Sequence changes in a minibinder against Tim21

Target, mitochondrial import inner membrane translocase subunit Tim21 from Pentapetalae: MQSHKTVKGVVNVIDRIQKDLVVRVRIGSPITGYGQESRNRAARQRIPNRIFTDEDGVEHVQINFYIRGPHGAGKVSAEMFRDKVDKQWKYTYLIVEVMQPSRSQLILESYMPAPVAT

Starting binder, 74 residues: QKERRALRKLIREFRRLLRQIPDKGMRRMFKRFKRRLRKSRSYREVRRMLKIMIRFLRRYLRMEREERRRRRRQ

The predicted pose of the binder on its target:
């Protein structure tokens, strides 16, 4: 049985990607997400994922899948964690690698630690 | 002590993996990330981020190796 968190996470990621102006230029809209090549529709839509809690008790969701649209295709790599302070899901990274028509990487989200004041 | 030793091991692994990345854009992104980590004083935060990046780099390099194998067979 596919996890509710995983399905909801993939939908949220696709929604975020579809709003990105560079992604819309390079890949287009609407964007279809899929997890693997297969003749079976259910198998194509199964998204590789990993859900885990780290040693600090922080929840993580790691998702990797393919996308395609009218202008191109690509790969998506995302990892999100749930901030313990505000209980909100935040991206550690969201990277779209545009594979067609030409290869390039788009970094849509990147979480960085705040600089330490000295 | 233990925390410093643990971080040094993670930084070594991160550097080892980063050197294997051929894409200049990806290397630049991770160089910026590394600079930000040096400025953090939170052991837990730095450890978490290093582990995430190491996991990502290992996956990325595995996928690149698989892609090269597929192209050679064609």
């Amino acid at each position: 049985m596919q996890s509710h968190k995983t399905v909801k996470g993939v939908v949220n990621v696709i929604d975020r990607i579809q709003k990105d102006l560079v992604v819309r230029v390079r890949i287009g809209s609407p964007i279809t997400g899929y997890g693997q090549e297969s003749r079976n529709r259910a198998a194509r839509q199964r998204i590789p994922n990993r859900i885990f809690t780290d040693e600090d008790g922080v929840e993580h969701v790691q998702i990797n899948f393919y996308i395609r649209g009218p202008h191109g295709a690509g790969k998506v790599s995302a990892e999100m964690f749930r901030d313990k302070v505000d209980k909100q899901w935040k991206y550690t990274y969201l990277i779209v690698e545009v594979m067609q028509p030409s290869r390039s990487q788009l970094i849509l989200e990147s979480y960085m630690p705040a600089p330490v004041a000295t | 002590q233990k925390e410093r030793r643990a971080l040094r091991k993670l930084i070594r692994e991160f550097r080892r993996l980063l050197r294997q990345i051929p894409d200049k854009g990806m290397r630049r992104m991770f160089k910026r990330f590394k600079r930000r980590l040096r400025k953090s004083r939170s052991y837990r935060e730095v450890r978490r981020m290093l582990k995430i990046m190491i996991r990502f780099l290992r996956r990325y390099l595995r996928m690149e190796r698989e892609e090269r194998r597929r192209r050679r067979r064609q």

The site comprises a sheet bearing target Phe52, Glu79, Tyr93 and Ile95, an acidic loop containing target Glu55 and Asp56, and the stretch from target Gln105 to Pro115. Binder helix 3 lies across the sheet, and helix 2 follows the latter stretch. All structures and binding effects are computed, and none is measured. The parent sequence is the best design at each step. Residues belong to the binder unless assigned to the target.

1. Arg32Tyr and Phe56Val replace a helix 2 arginine that grazes target Met112 and a helix 3 ring resting on target Tyr93 and Ile95. Predicted binding is weaker than for the parent sequence, which is retained. The mutant has no reliable pose. Lost aromatic packing may contribute, but the two changes cannot be separated.

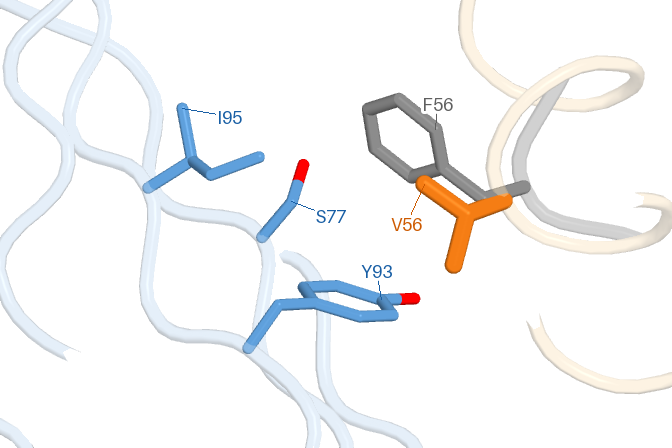
Phe56Val laid onto the parent pose near target Ser77, Tyr93 and Ile95, with the old side chain gray, the new one orange and target residues blue. Here and below, any dashes link polar atoms that lie close in one sampled model; some don't hold up in repeat predictions, and the text doesn't count them.

2. Arg44His and Lys51Tyr alter helix 3, where Arg44 lightly touches target Asp56 and Lys51 forms a salt bridge with target Glu55. Predicted affinity is compromised, and neither change is kept. The new contacts are uncertain, although less positive charge beside an acidic loop is a plausible cause.

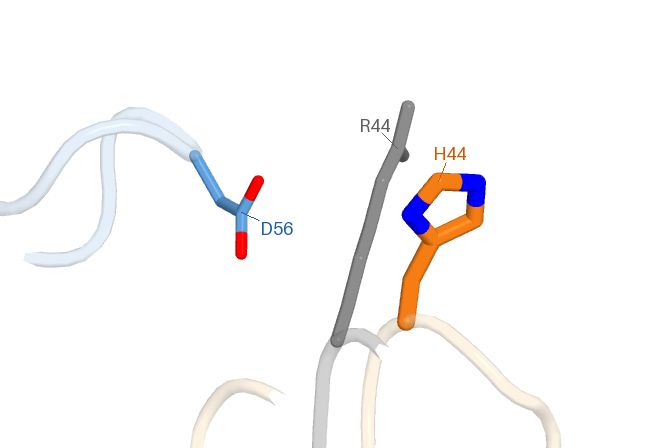
Arg44His beside target Asp56.

3. Met53Gln replaces a helix 3 methionine that lies against target Tyr93. Modelled binding moves sharply upward, and this mutant becomes the parent sequence. The pose shifts, leaving Gln53 in slight contact with target Tyr111. Lys51 gains a salt bridge to target Asp56, Ile52 reaches target Phe81, and Met26 moves from target Gln105 to target Ile107, while Glu45 loses its hydrogen bond to target Tyr111. The benefit probably comes from reseating the binder, since the glutamine itself touches little.

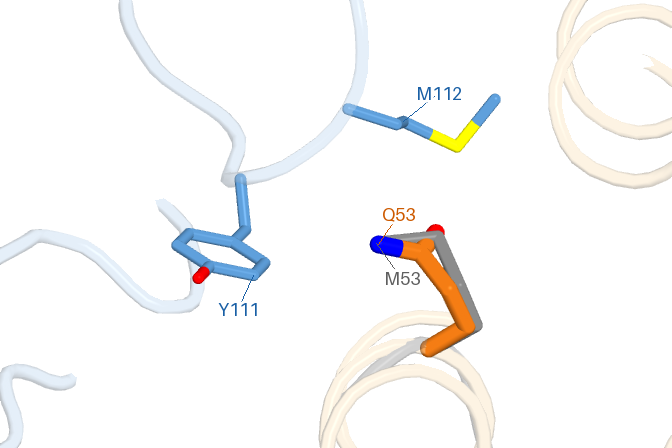
Met53Gln near target Tyr111 and Met112, with the old binder laid onto the new pose.

4. Lys51Arg, Arg59Tyr and Tyr60His all lie in helix 3. Lys51 pairs with target Glu55 and Asp56, Arg59 hydrogen-bonds to target Asn64 and Ser77, and Tyr60 grazes target Gln105. The predicted outcome is a large loss of affinity, so the parent stands. No dependable pose emerges. Tyrosine may be unable to reproduce the hydrogen bonds of Arg59, though any of the changes could contribute.

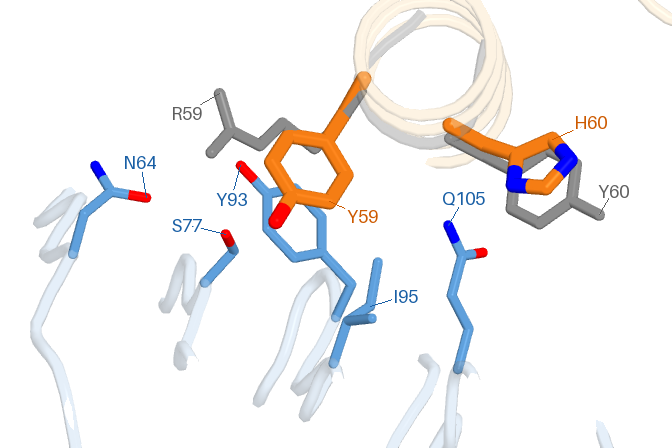
Arg59Tyr and Tyr60His laid onto the parent pose near target Asn64, Ser77, Tyr93 and Gln105.

5. Ala6Val changes a helix 1 residue with no persistent target contact. Predicted binding is about equivalent to that of the parent sequence, and Ala6 stays. Valine likewise makes no steady contact, which probably explains the result. Added contacts of Phe33 and Arg36 around target Pro113 bring no evident benefit.

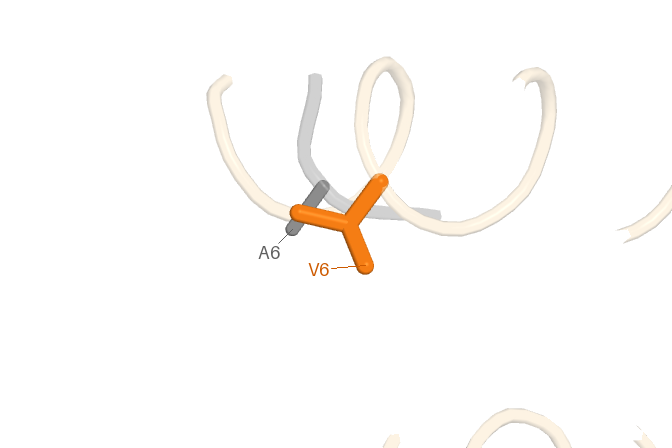
Ala6Val, with no target residue close enough to draw.

6. Met29Asp and Lys51Glu replace a helix 2 residue that brushes target Met112 and the lysine paired with target Glu55 and Asp56. Predicted affinity is severely compromised, and both changes are dropped. The binder cannot be placed reliably. Glu51 would be expected to repel the target's acidic loop, and Asp29 may be poorly suited to a nonpolar neighbor.

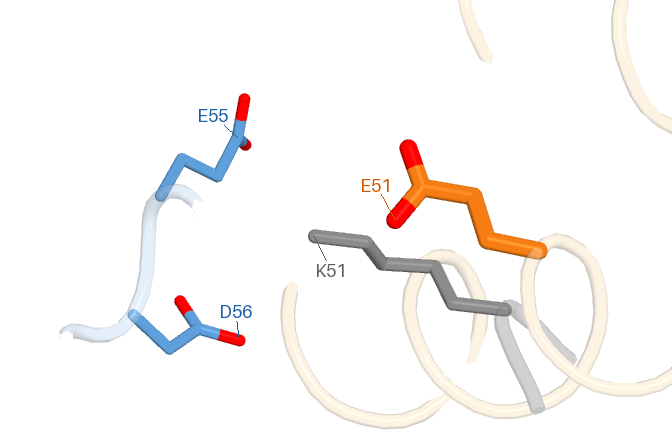
Lys51Glu beside target Glu55 and Asp56.

7. Met49Gln, Ile52Thr and Arg55Met alter the binding face of helix 3. Met49 grazes target Tyr111, and Ile52 sits against target Phe81, Thr92 and Tyr111. Arg55 rests on target Phe52 and pairs with target Glu79, close to the like charge of target Arg50. Modelled binding moves steeply downward, and the parent is kept. With the pose unresolved, the missing salt bridge and the smaller residue at 52 are only candidate causes.

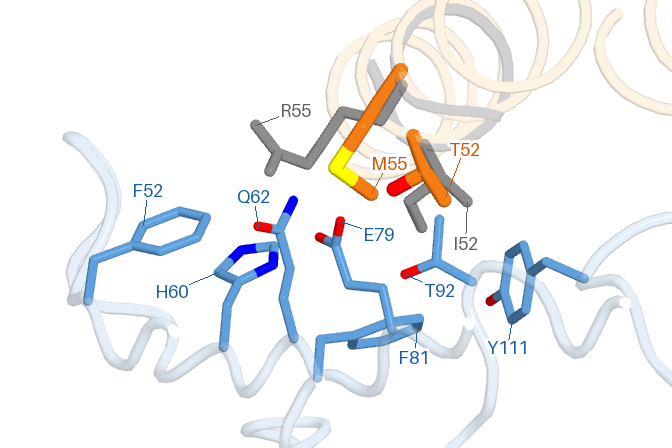
Arg55Met and Ile52Thr laid onto the parent pose near target Phe52, Glu79, Phe81, Thr92 and Tyr111.

8. Arg36Glu and Arg55Asp reverse two charges, one in helix 2 against target Pro113 and the other paired with target Glu79. A large loss of affinity is predicted, so both arginines stay. No trustworthy pose is available. Repulsion between Asp55 and target Glu79 may outweigh any attraction to target Arg50.

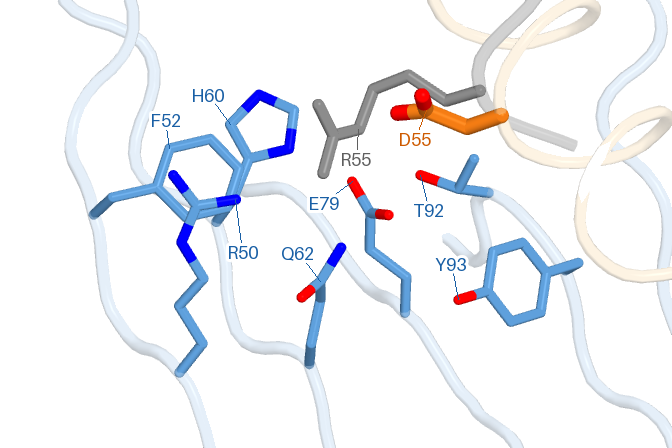
Arg55Asp near target Arg50, Phe52 and Glu79.

9. Phe30Asp, Arg47Leu and Arg55Tyr are combined. Phe30 in helix 2 has no steady target contact, Arg47 in helix 3 pairs with target Glu55 and Asp56, and Arg55 pairs with target Glu79. Predicted binding is far weaker than for the parent sequence, which stands. The geometry is uncertain, but neither leucine nor tyrosine can preserve those salt bridges, and Asp30 might disturb the binder's own packing.

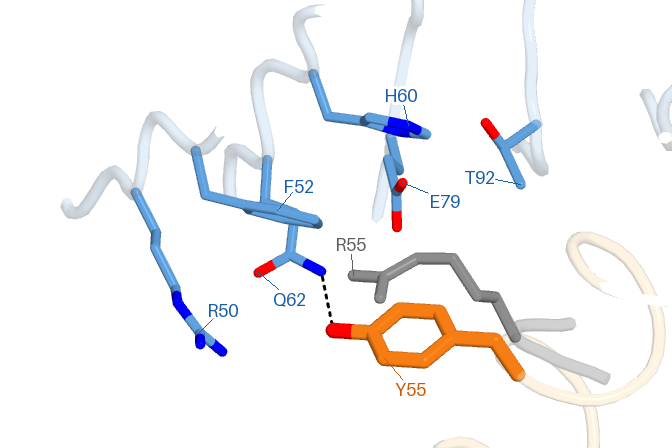
Arg55Tyr near target Arg50, Phe52, Glu79 and Thr92.

10. Gln53Trp and Arg55Leu replace the glutamine bordering target Tyr111 and the arginine contacting target Phe52 and Glu79. Predicted affinity is heavily compromised, and neither change is adopted. No convincing pose is found, and tryptophan may be too bulky. Methionine, aspartate, tyrosine and leucine at 55 all accompany large predicted losses. This suggests that the salt bridge matters, although none is tested alone.

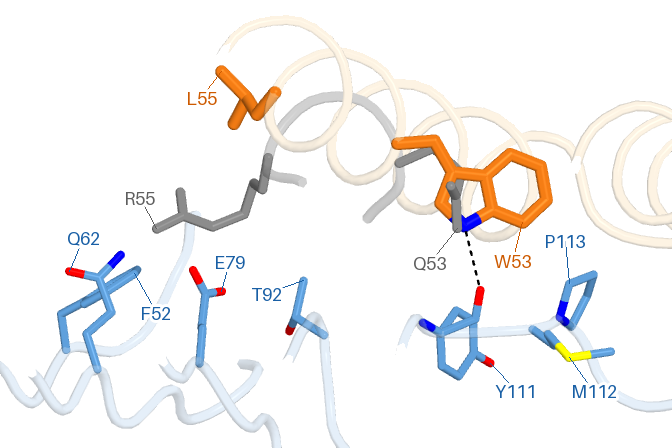
Arg55Leu and Gln53Trp near target Phe52, Glu79, Tyr111 and Met112.

11. Gln53Val alone replaces the residue that lightly touches target Tyr111. Modelled binding moves sharply downward, so Gln53 is retained. Val53 grazes target Thr92 and Met49 settles against target Tyr111, which does not explain so large an effect. Since glutamine outperforms both methionine and valine, the position may prefer a polar side chain.

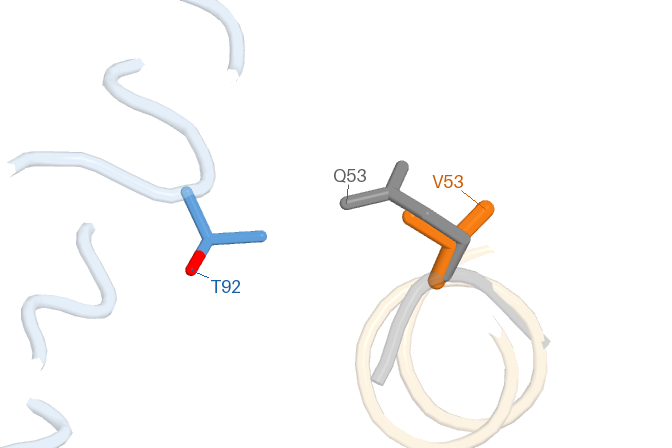
Gln53Val near target Thr92, with the old binder laid onto the new pose.

12. Lys31Tyr, Phe56Ala and Arg70Glu are combined. Lys31 in helix 2 makes no lasting target contact, while Phe56 covers target Tyr93, Ile95, Ile107 and Ser110. Arg70, late in helix 3, pairs with target Glu97 near target Arg103. A loss of affinity is predicted, and the parent remains. Ala56 meets target Thr92 and Tyr93, but Tyr31 and Glu70 have no steady partners. The pose shifts, bringing Pro22 and Asp23 onto target Gln105 and breaking salt bridges from Arg47 and Lys51 to the target's acidic loop, which may account for the loss.

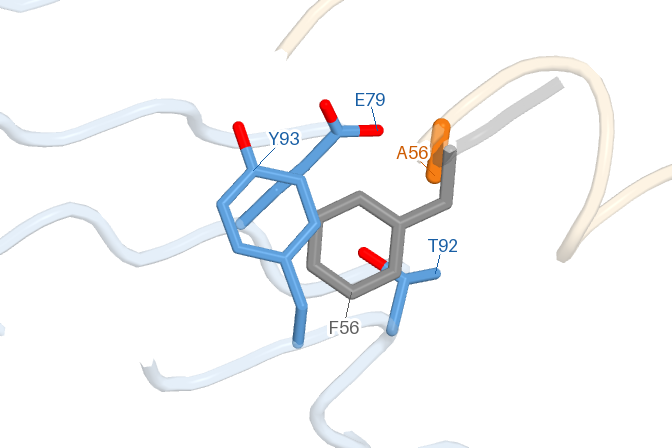
Phe56Ala near target Glu79, Thr92 and Tyr93, with the old binder laid onto the new pose.

13. Met29His and Ile52His replace the methionine brushing target Met112 and the isoleucine against target Phe81, Thr92 and Tyr111. Predicted binding is stronger than for the parent sequence, and both changes are carried forward. His52 preserves that packing and adds a hydrogen bond to target Thr92, while His29 only skims target Ser110 and Met112. Gln53 gains a hydrogen bond to target Ser110, and Arg36 to the backbone of target Pro113. A ring that both packs and hydrogen-bonds seems suited to position 52, although its contribution is not isolated.

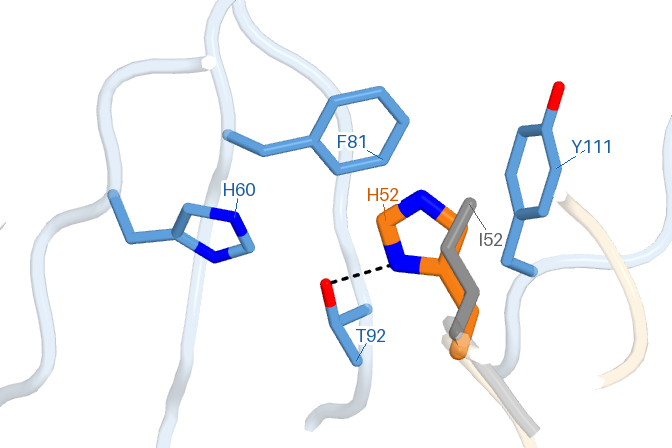
Ile52His among target His60, Phe81, Thr92 and Tyr111.

14. Arg70Glu alone reverses a charge that pairs with target Glu97 and lies near target Arg103. Predicted affinity is essentially unaltered, and Arg70 stays. Glu70 forms a salt bridge with target Arg103 instead. Because this patch offers both charges, one pairing probably substitutes for the other.

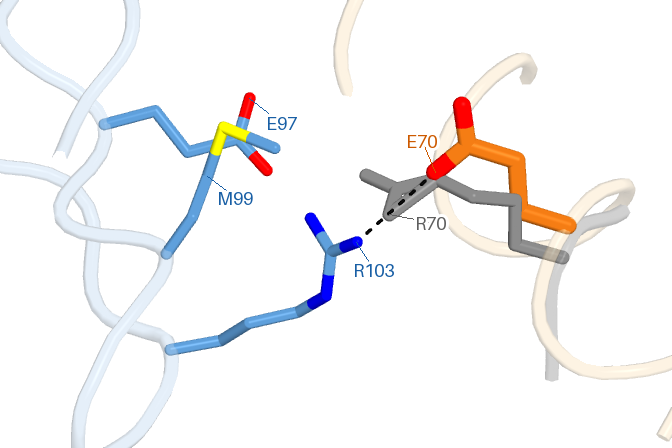
Arg70Glu near target Glu97, Met99 and Arg103.

15. Met49Ser, Phe56Ala and Tyr60Ala shorten side chains along helix 3. Met49 contacts target Tyr111 and Pro113, Phe56 covers target Tyr93, Ile95, Ile107 and Ser110, and Tyr60 leans on target Gln105. Modelled binding moves upward, and the mutant becomes the parent sequence. Ser49 keeps the same partners, Ala56 touches target Tyr93, and the Ala60 backbone hydrogen-bonds to target Gln105. Met26 now also rests on target Gln105, and His29 on target Ser110 and Met112. The smaller residues may together let helix 2 settle closer. Mutants 1 and 12 also shorten residue 56 yet fare worse, so any benefit there appears to depend on the surrounding sequence.

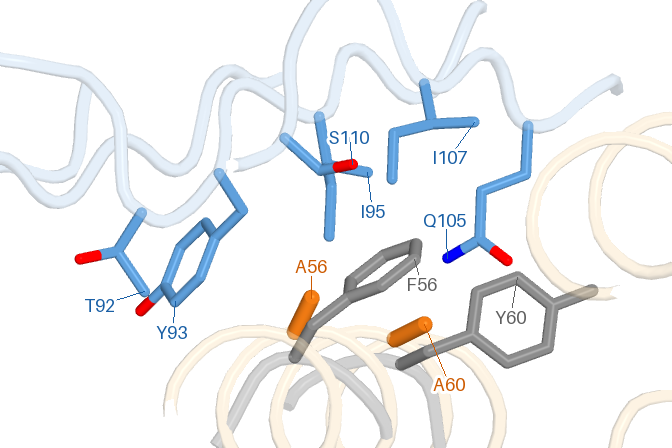
Phe56Ala and Tyr60Ala near target Tyr93, Ile95, Gln105, Ile107 and Ser110.

16. His29Arg, Arg47Gly and Arg71Asn are combined. His29 lies against target Ile107 and Met112 and hydrogen-bonds to target Ser110. Arg47 pairs with target Asp56, and Arg71, near the end of helix 3, grazes target Arg103. A large loss of affinity is predicted, and the parent is kept. Arg29 retains the hydrogen bond but packs against target Glu109, Gly47 loses contact, and Asn71 remains peripheral. Arg48 also loses a salt bridge to target Asp83. Reduced charge pairing, altered packing and a flexible glycine within a helix could all contribute.

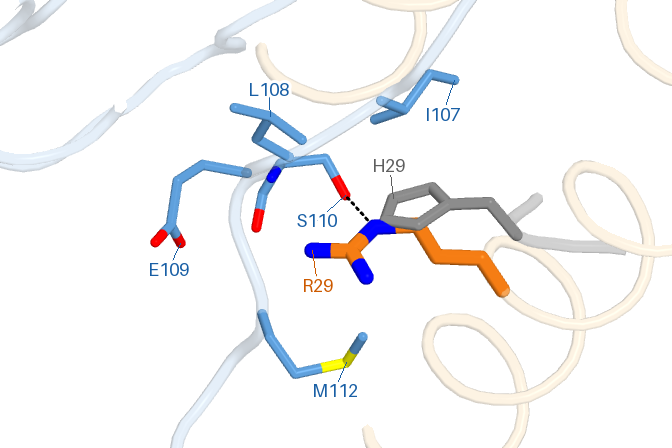
His29Arg near target Ile107, Glu109, Ser110 and Met112.

17. Arg48Asn and Glu64Asp both lie in helix 3. Arg48 pairs with target Asp83 and both packs against and hydrogen-bonds to target Tyr111, whereas Glu64 just reaches target Gln105. Predicted binding is far weaker than for the parent sequence, which stands. The mutant's placement is uncertain. Arg48Asn is the likelier cause, since asparagine lacks the charge and reach of arginine.

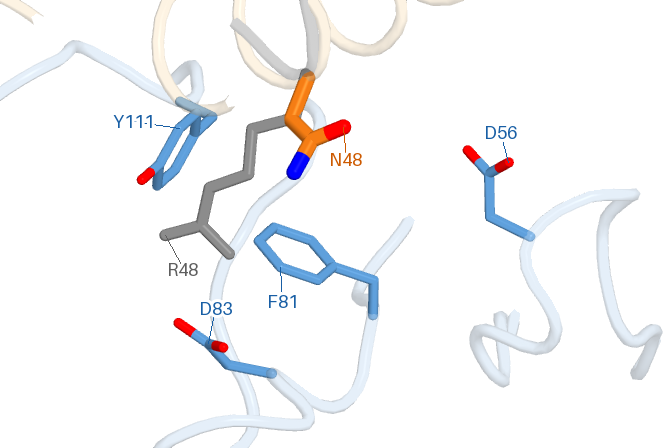
Arg48Asn laid onto the parent pose near target Asp56, Phe81, Asp83 and Tyr111.

18. Glu64Gln neutralizes the residue that just reaches target Gln105. Predicted affinity is about unaltered, and Glu64 stays. Gln64 lies against target Gln105 and hydrogen-bonds to it, but this bond may merely replace one with water.

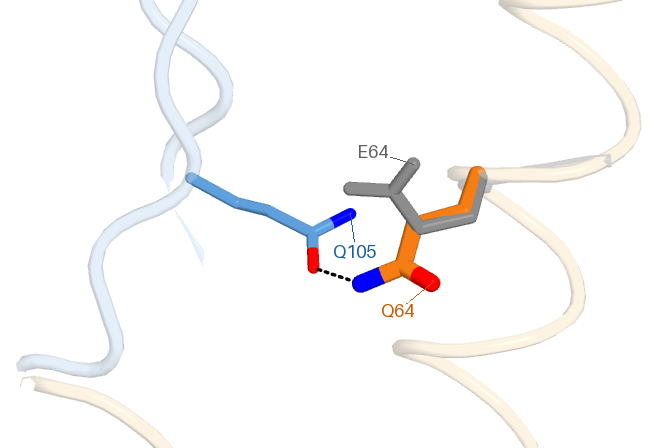
Glu64Gln beside target Gln105.

The best design is mutant 15, which carries Met29His, Met49Ser, Ile52His, Met53Gln, Phe56Ala and Tyr60Ala. Its interface is modelled with confidence, and its predicted binding is far better than that of the starting binder.

Final sequence: QKERRALRKLIREFRRLLRQIPDKGMRRHFKRFKRRLRKSRSYREVRRSLKHQIRALRRALRMEREERRRRRRQ

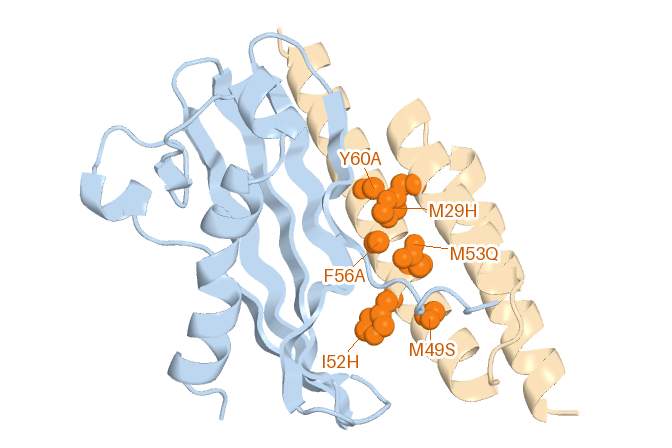
The final complex, with the target pale blue, the binder pale orange and side chains that differ from the start shown as orange spheres.

The predictions favor long, positive side chains on helix 3 facing the target's acidic residues: Arg47 and Lys51 at the loop holding target Glu55 and Asp56, Arg48 at target Asp83, and Arg55 at target Glu79. Arg59 adds hydrogen bonds to target Ser77 and Tyr93. Neutralizing or reversing these charges is best avoided, although that evidence comes from combined changes.

At the center, the predictions favor polar residues that hydrogen-bond, namely His52 to target Thr92 and Gln53 to target Ser110 and the backbone of target Tyr111. Gln53 is the only individually demonstrated gain in predicted binding, and the hydrophobic alternatives tried there are disfavored. Small residues at 49, 56 and 60 are favored as a set in this background. On helix 2, Met26, His29, Phe30, Phe33 and Arg36 supply packing and hydrogen bonds along the stretch from target Gln105 to Pro115. Positions 6, 64 and 70 tolerate the single changes tried, and the new contacts those changes bring do not raise predicted affinity.